The target is an HPt domain-containing protein from Chaetothyriales, possibly represented here by a single domain.

Target sequence: MDEEGDRDFSKSIVFGFFDQAKETFDQMEKEIQNKDLEKLSSLGHFLKGSSATLGFNKVRDECEKIQHYGHNKDATGETDIKDNEACLRLINESVAEATKQHATVKKLMDSFYAES

Starting minibinder sequence: GRLSESQQEKLIKLVENMFDDNPELEDEIVRKLRETSDVSELIRILRELLREYGGKYGIPFKLLIRGVESQQ

This is the structural model for those sequences.
Amino acid sequence: MDEEGDRDFSKSIVFGFFDQAKETFDQMEKEIQNKDLEKLSSLGHFLKGSSATLGFNKVRDECEKIQHYGHNKDATGETDIKDNEACLRLINESVAEATKQHATVKKLMDSFYAES
Amino acid sequence: GRLSESQQEKLIKLVENMFDDNPELEDEIVRKLRETSDVSELIRILRELLREYGGKYGIPFKLLIRGVESQQ
């Protein structure tokens, strides 16, 4: 009846994502200090992909912006931002927002997967 | 243990969304996920790939491994 293996599977991936997203946001803060735009773009790309698959769209949207800013593009990827410091500031803002949205959805998933 | 077809497809979707910047690696991982449903063997394969590609792809590979390990 209950697809217990699938619930365990989905729970593991969802909470694995939350743990690794937290670790990734921490690394992004370090890479902002290192001014490593390419690494920041790569980290944003990973979280965009995983959050999109899991349906966490507000996290995905911020990670997509980080991906673009790290390649010297605007939020949509359509226009160049040649000023690296501007890109780093925009990334910092999106990391802060992604962190906030991550905490919000984690609380929702804590409740969803709670058992009593 | 063994992954179900549904679980394999969920992992494949993650791979397609996380590794689309490297189509050759993406295709290799997808092929391994389609060919291998044995949990222990898949963990071994993914850990080998993590060792080889973990500099850039460590976080994605660790997420996949955590999902597969839940079915041990």

All structures and binding outcomes described here are computational predictions, and none has been measured.

Trial 1 makes the substitution Q7S in the binder's first helix, where Gln7 hydrogen-bonds to target Asp6 and rests against target Phe9. For the Q7S variant, the predicted strength of binding shrinks. Serine keeps both interactions, and binder Ser4 and Lys10 add hydrogen bonds to target Asp6 and Ser10, respectively, so the contacts do not explain the decline. The starting design remains the parent.

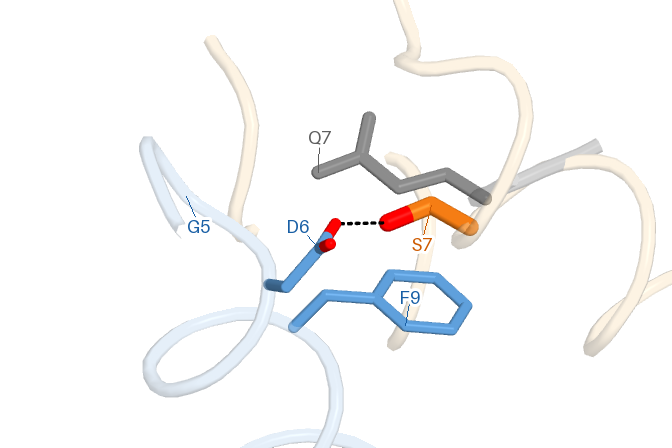
Q7S near target Gly5, Asp6 and Phe9, with the old side chain in gray, the new one in orange and target residues in blue. Only one of the repeated predictions is pictured each time, with dashes for its possible hydrogen bonds; some don't hold up in repeat predictions, and the text doesn't count them.

Trial 2 combines L11F and G67Y. Binder Leu11 lies against target Phe9, while Gly67, in the third helix, only grazes target Phe9, Ser12 and Ile13. The model points to severely impaired binding, and the pair is discarded. The variant cannot be placed reliably on the target. Two new aromatic rings may overcrowd the space around Phe9, although either could be responsible alone.

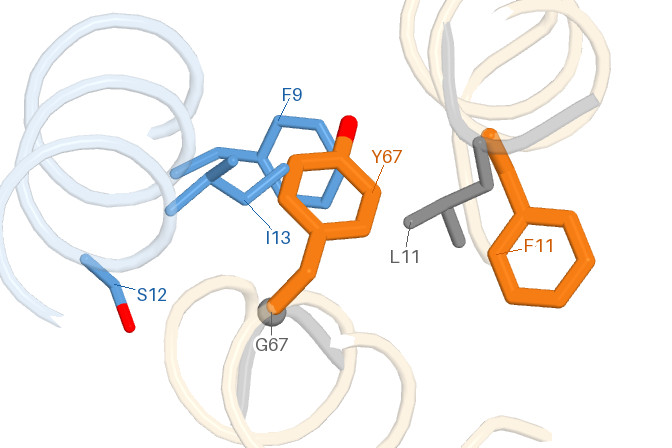
G67Y and L11F beside target Phe9, Ser12 and Ile13, with the variant superimposed on the parent's pose.

Trial 3 introduces L63Q in the third helix, where binder Leu63 sits against target Ile13, Gly16 and Phe17. Predicted affinity for the L63Q variant goes down sharply, and leucine is retained. No dependable binding arrangement emerges. A polar amide is probably costly to bury against this nonpolar patch, which offers it few hydrogen-bonding partners.

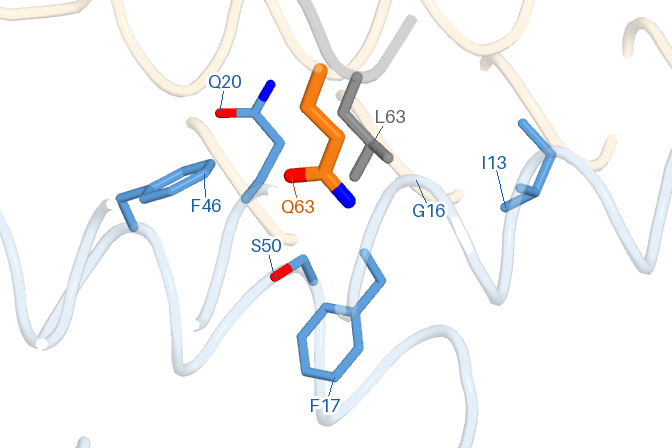
L63Q among target Ile13, Gly16, Phe17, Gln20, Phe46 and Ser50.

Trial 4 tests K10L in the first helix, where binder Lys10 leans on target Phe9. For this variant, the computed strength of binding grows substantially, and it becomes the parent. Leu10 contacts both Phe9 and Ile13 of the target, and binder Ser4 gains a hydrogen bond to target Asp6. Leucine suits these nonpolar neighbors, but the benefit may come as much from removing the long, positively charged lysine as from the added packing.

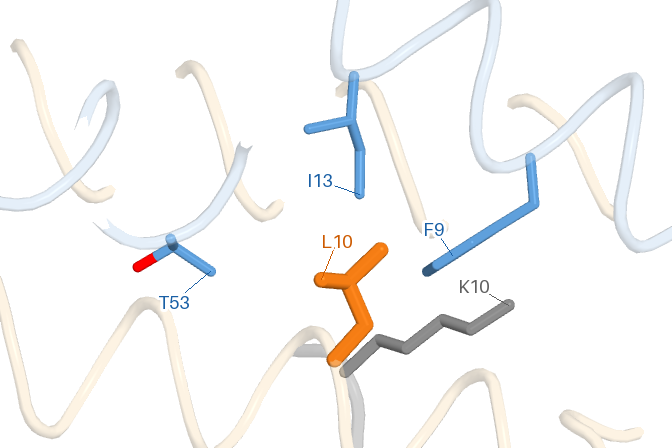
K10L with target Phe9, Ile13 and Thr53.

Trial 5 makes R66L in the third helix. Binder Arg66 forms a salt bridge with target Asp19, lies over target Gly16 and hydrogen-bonds through its backbone to target Ser12. The model indicates essentially unaltered binding, and the parent is kept. Leu66 only brushes Ser12 and Gly16. The lost salt bridge apparently contributes little, as is common for ion pairs that compete with water.

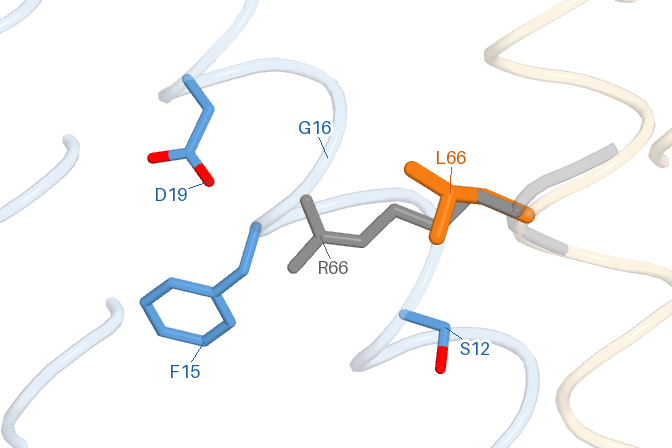
R66L with target Ser12, Phe15, Gly16 and Asp19.

Trial 6 pairs L11Y with Y57F. Binder Leu11 touches target Phe9, and binder Tyr57, in the third helix, touches target Phe46. Predicted affinity goes down steeply, so neither substitution is kept. The model finds no trustworthy placement for the variant. As in trial 2, an aromatic ring at position 11 accompanies the loss, which suggests limited room there, but an effect of removing the Tyr57 hydroxyl cannot be excluded.

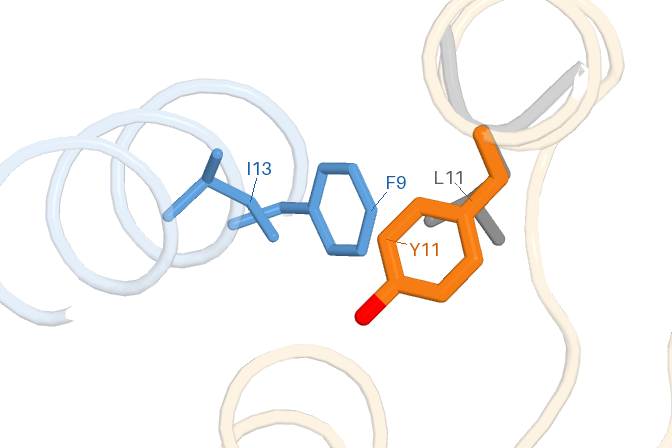
L11Y beside target Phe9 and Ile13.

Trial 7 combines D21E and R66Y. Binder Asp21, in the loop after the first helix, rests on target His45, and binder Arg66 contacts target Ser12, Gly16 and Asp19. The modelled strength of binding shrinks markedly, and the parent stands. Glu21 still meets His45, while Tyr66 lies on Ser12 and Gly16 without the salt bridge. Binder Leu3 and Ser70 pick up contacts, but Leu10 leaves target Ile13 and Gln71 loses its hydrogen bond to the backbone of target Gly5. Since the salt bridge is dispensable in trial 5, the longer loop side chain or the bulky ring is the likelier cause.

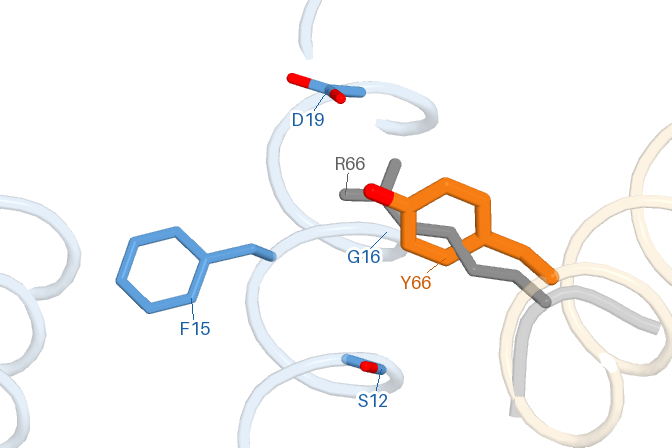
R66Y with target Ser12, Phe15, Gly16 and Asp19.

Trial 8 introduces I59E in the third helix. Binder Ile59 lies against target Gln20 and Phe46, and its backbone hydrogen-bonds to Gln20. The model reports improved binding, and this variant is the new parent. Glu59 keeps the backbone bond and the Phe46 contact and adds a side-chain hydrogen bond to Gln20. Elsewhere, binder Met18 reaches target Phe46, and the backbones of binder Lys13 and Lys56 bond to target Thr53 and Ser42, respectively, while binder Leu10, Tyr57 and Leu63 give up some packing. Glutamate plausibly fits this boundary because its methylenes can cover the aromatic ring while its carboxylate finds a polar partner.

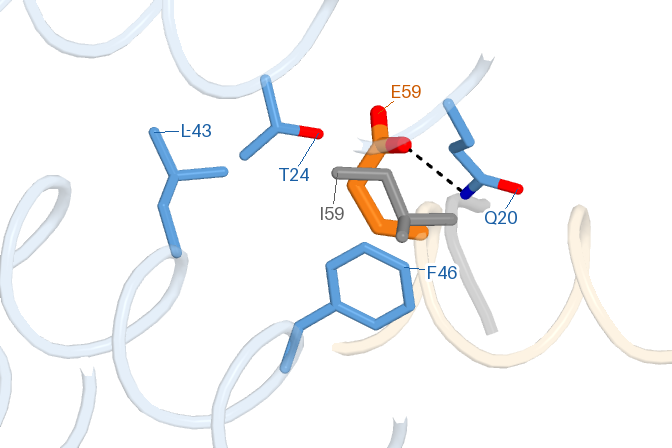
I59E with target Gln20, Thr24, Leu43 and Phe46.

Trial 9 makes Q7M and L63F together. Binder Gln7 hydrogen-bonds to target Asp6 and the Gly5 backbone and touches Phe9. Binder Leu63 now contacts target Phe17 and Phe46, with a backbone hydrogen bond to Gln20. Predicted affinity goes up, and both substitutions pass into the parent. Met7 keeps only the Phe9 contact, whereas Phe63 retains the leucine's interactions and extends its packing to target Gln20 and Ser50. Binder Glu59 gains a salt bridge with target Lys39 and contact with Leu43. Binder Leu10 regains target Ile13 as Leu14 loses it, and the backbone bonds from binder Lys13 and Lys56 disappear. Better filling of the space between two target phenylalanines is a plausible explanation, but the trial does not separate the substitutions.

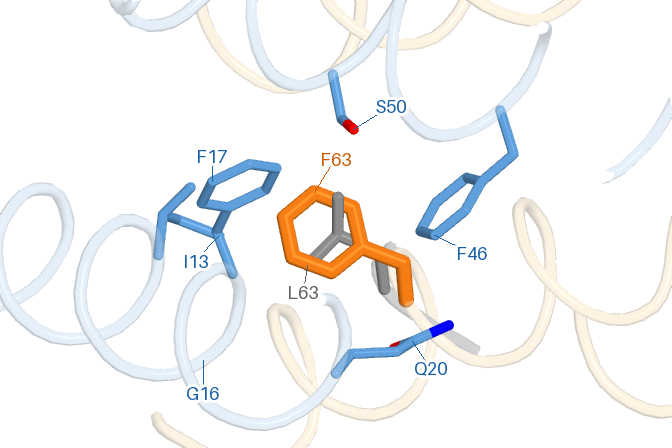
L63F among target Ile13, Gly16, Phe17, Gln20, Phe46 and Ser50.

Trial 10 combines D21E with F63L. Binder Asp21 touches target His45, and binder Phe63 sits among target Phe17, Gln20, Phe46 and Ser50. The predicted strength of binding shrinks greatly, and the parent is unchanged. Glu21 keeps His45 and adds a hydrogen bond to target Gln67. Leu63 no longer lies against Gln20 or Ser50, and binder Glu59 trades target Lys39 and Leu43 for a hydrogen bond to Gln20. Reduced packing may be to blame, but D21E also features in the large loss of trial 7, so both remain suspect.

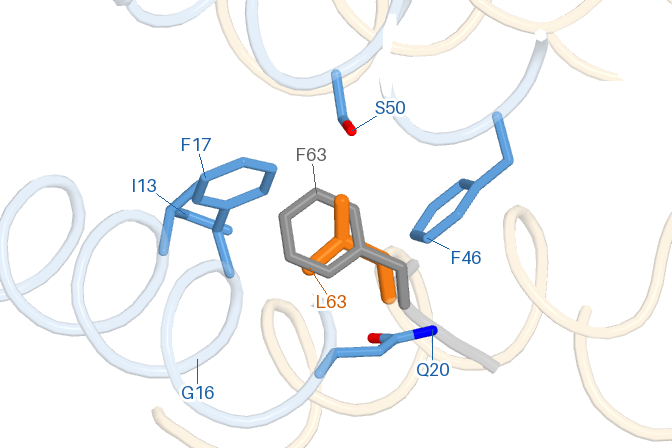
F63L among target Ile13, Gly16, Phe17, Gln20, Phe46 and Ser50.

Trial 11 pairs L14S with Q71W. Binder Leu14, in the first helix, covers target Ser50 and Thr53, and Gln71, near the binder's C-terminus, touches target Phe9. The model shows strongly impaired binding, and the pair is dropped. Trp71 still meets Phe9, but Ser14 reaches only Thr53. Binder Glu59 again exchanges target Lys39 and Leu43 for a Gln20 hydrogen bond, and binder Phe63 loses its packing against Gln20. The small serine may leave a gap in the interface, though the tryptophan could also contribute.

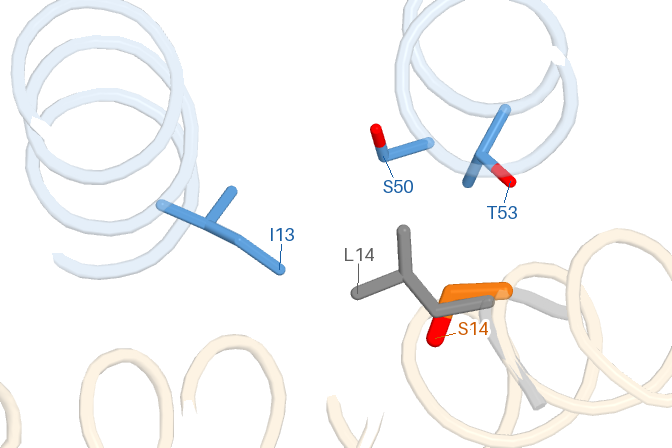
L14S with target Ile13, Ser50 and Thr53.

Trial 12 tests M7Q with N17D. Binder Met7 contacts target Phe9, while binder Asn17 lies over target Gly49 and hydrogen-bonds to Thr53. Predicted affinity stays about the same, and the parent is retained. Gln7 touches Phe9 and bonds to the backbone of target Gly5, and the similarly shaped Asp17 reproduces the asparagine's interactions. Unless the two effects cancel, methionine is not essential at position 7, which points toward Phe63 as the main source of the gain in trial 9.

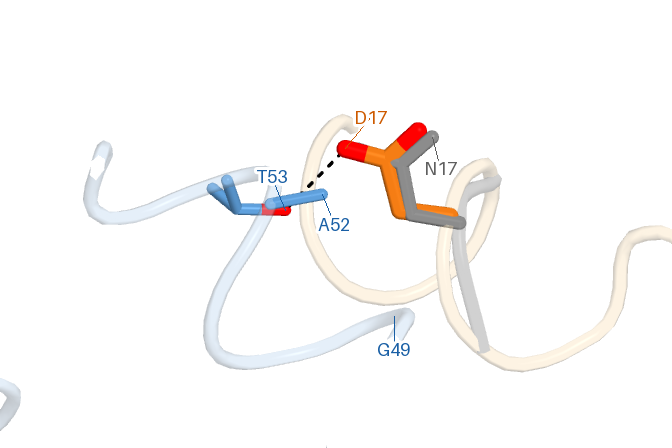
N17D with target Gly49, Ala52 and Thr53.

Trial 13 makes K56I in the third helix, where binder Lys56 has only glancing contact with target Ser42. The computed strength of binding persists at about the parent's level, and the substitution is not adopted. Ile56 is equally peripheral, which probably explains the tolerance. Binder Glu59 swaps its salt bridge with target Lys39 for a hydrogen bond to Gln20, suggesting that either partner will serve.

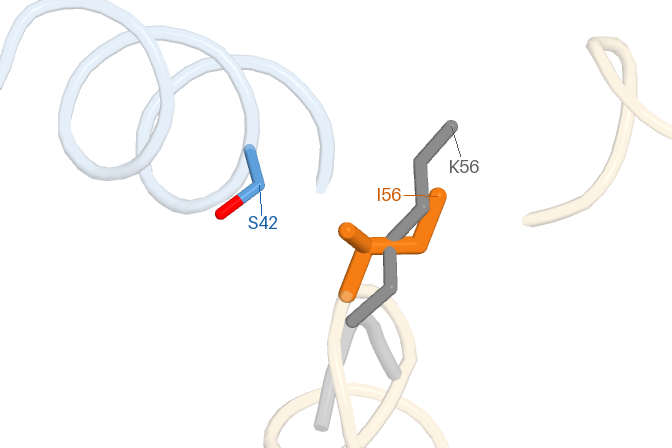
K56I beside target Ser42.

Trial 14 introduces L14E, replacing the binder leucine that covers target Ser50 and Thr53. The model indicates impaired binding, so Leu14 stays. Glu14 keeps both contacts and adds a hydrogen bond to Thr53. Although binder Met7 and Arg66 gain some packing, binder Ser4 and Ser6 lose their hydrogen bonds to target Asp6, and Leu11 leaves target Phe9. The new bond probably cannot repay the cost of partly burying a carboxylate. Together with trial 11, this suggests a preference for a nonpolar side chain here.

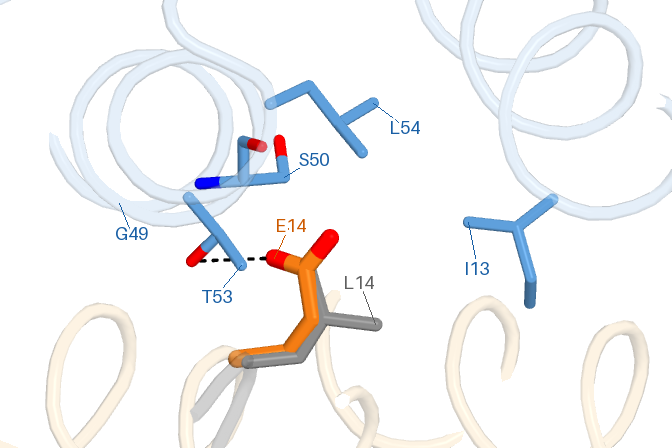
L14E with target Ile13, Gly49, Ser50, Thr53 and Leu54.

Trial 15 tests K13I in the first helix, where binder Lys13 just skims target Thr53. Predicted affinity goes down by a wide margin, and the substitution is rejected. Ile13 of the binder settles against Thr53, and binder Ser6 and Met7 gain contacts with target Phe9 and Ile13, respectively. However, binder Ser4 loses target Asp6, and binder Leu11 and Gln71 both lose Phe9. Closer packing at this edge may shift the helix out of its preferred position.

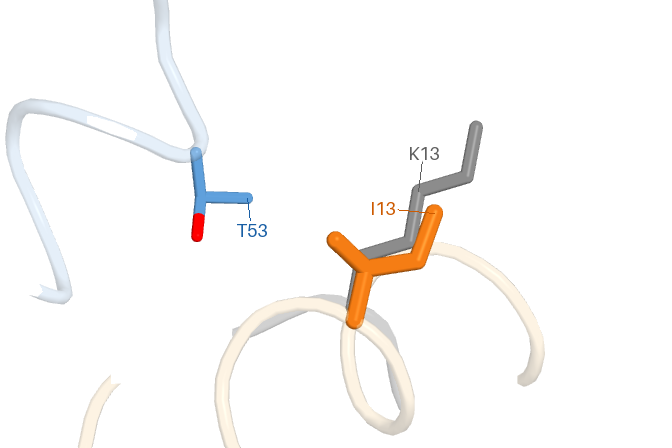
K13I beside target Thr53.

Trial 16 combines L10E and R66S. Binder Leu10 contacts target Phe9, Ser10 and Ile13, and binder Arg66 now forms its salt bridge with target Glu23. The modelled strength of binding persists with little change, and the parent is kept. Glu10 loses Ile13 but still lies against Phe9 and Ser10, hydrogen-bonding to the latter, while Ser66 makes no lasting contact. Arg66 again appears dispensable. Position 10 seems not to require a hydrophobic residue, so the gain in trial 4 may owe much to the removal of lysine.

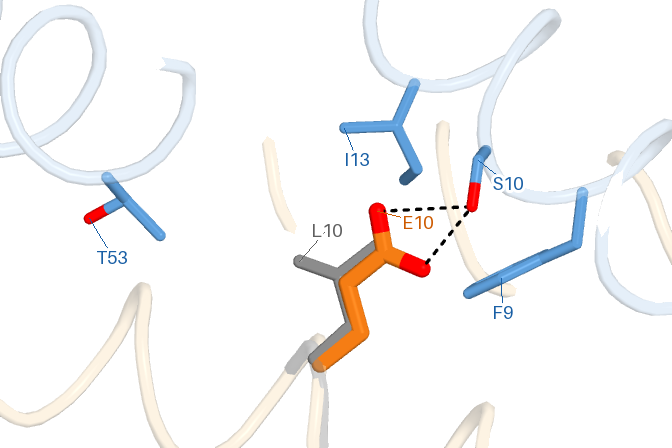
L10E with target Phe9, Ser10, Ile13 and Thr53.

Trial 17 makes K13M, replacing the binder lysine at the fringe of target Thr53. The model reports impaired binding, and lysine is retained. Met13 presses against Thr53 and binder Met7 reaches target Ile13, but binder Ser4 and Ser6 release target Asp6, and Leu11 leaves target Phe9. The pattern resembles that of K13I, and the milder penalty may reflect methionine's flexible, unbranched chain.

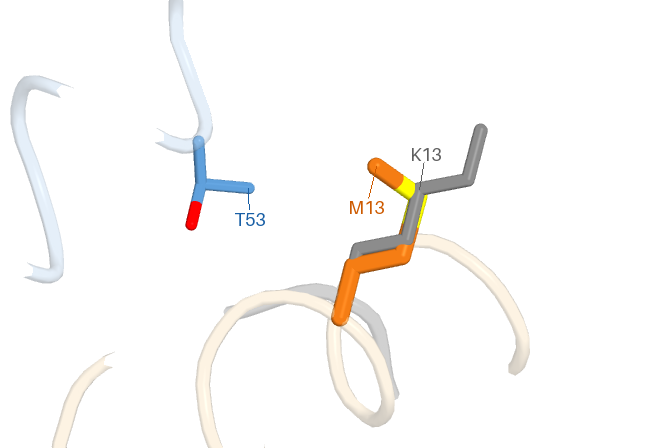
K13M beside target Thr53.

Trial 18 pairs S4N with K13S. Binder Ser4, just before the first helix, hydrogen-bonds to target Asp6, and binder Lys13 lies at the edge of target Thr53. Predicted affinity stays roughly the same, and the parent is not replaced. Asn4 preserves the bond to Asp6, and Ser13 bonds to Thr53 through its backbone. Barring compensation between the two, position 13 appears to need neither the length nor the charge of lysine.

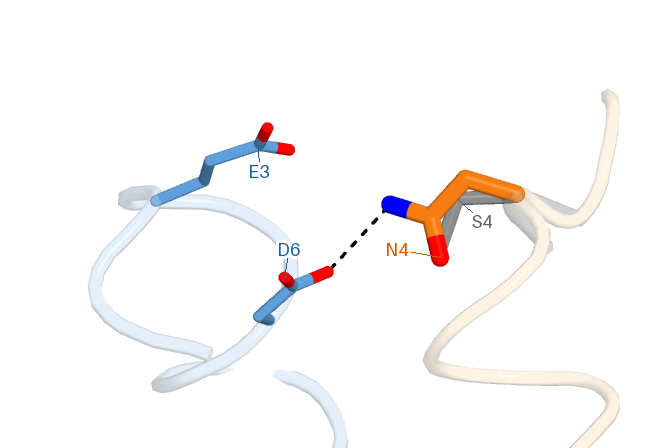
S4N with target Glu3 and Asp6.

Trial 19 introduces K13Y, again at the binder position that lightly contacts target Thr53. For the K13Y variant, the predicted strength of binding shrinks drastically, and the parent stands. The model cannot settle on a reliable complex. In line with the isoleucine and methionine variants, a bulky, largely nonpolar side chain here probably disturbs the seating of the first helix.

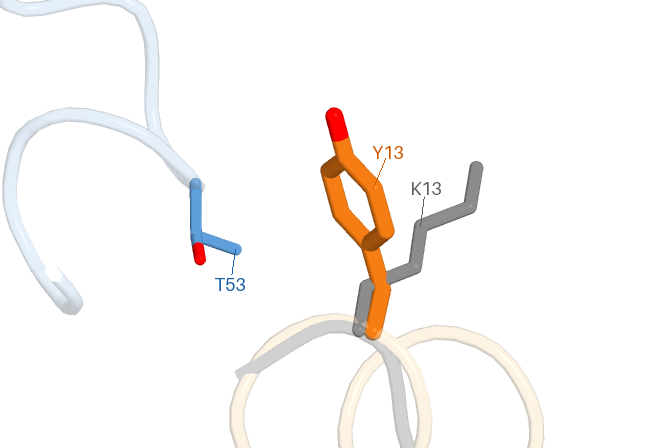
K13Y beside target Thr53.

The best design overall is the one from trial 9, carrying Q7M, K10L, I59E and L63F. It is predicted to bind far better than the starting design, and its interface is modelled with confidence.

Final minibinder sequence: GRLSESMQELLIKLVENMFDDNPELEDEIVRKLRETSDVSELIRILRELLREYGGKYGEPFKFLIRGVESQQ

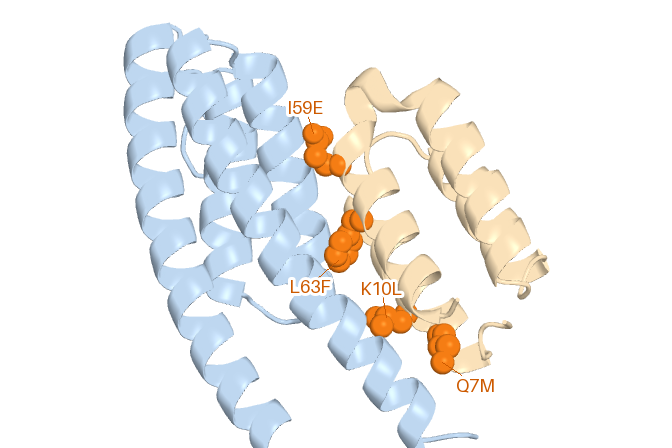
The final complex, with the target in pale blue, the binder in pale orange and the side chains that differ from the start as orange spheres.

The predictions favor a binder whose first and third helices cover the target surface running from Phe9 and Ile13 to Phe17, Phe46, Gly49, Ser50 and Thr53. Binder position 63 needs a large nonpolar side chain between target Phe17 and Phe46, with phenylalanine in the best design and glutamine strongly disfavored. Beside it, glutamate at binder position 59 can lie on Phe46 while pairing with target Gln20 or Lys39. Leucine is favored at binder position 14, over target Ser50 and Thr53. Around target Phe9, the favored binder residues are leucine at 11, leucine or possibly glutamate at 10, and methionine or glutamine at 7. Binder Met18 and Pro60 also contact Phe46, though neither is varied. At the margins, polar binder residues hydrogen-bond to the target: Ser4 and Ser6 to Asp6, Asn17 to Thr53 and Asp20 to His45.

In the binder, the predictions argue against serine at 7, lysine at 10, glutamate at 14 and bulky hydrophobic residues at 13, where lysine or serine is tolerated. Aromatic residues at 11, glutamate at 21 and serine at 14 also warrant caution, although each is tested only alongside another substitution. Binder positions 56 and 66 offer little predicted gain, and an extra contact at the edge is no advantage when it comes at the expense of those with target Asp6 and Phe9.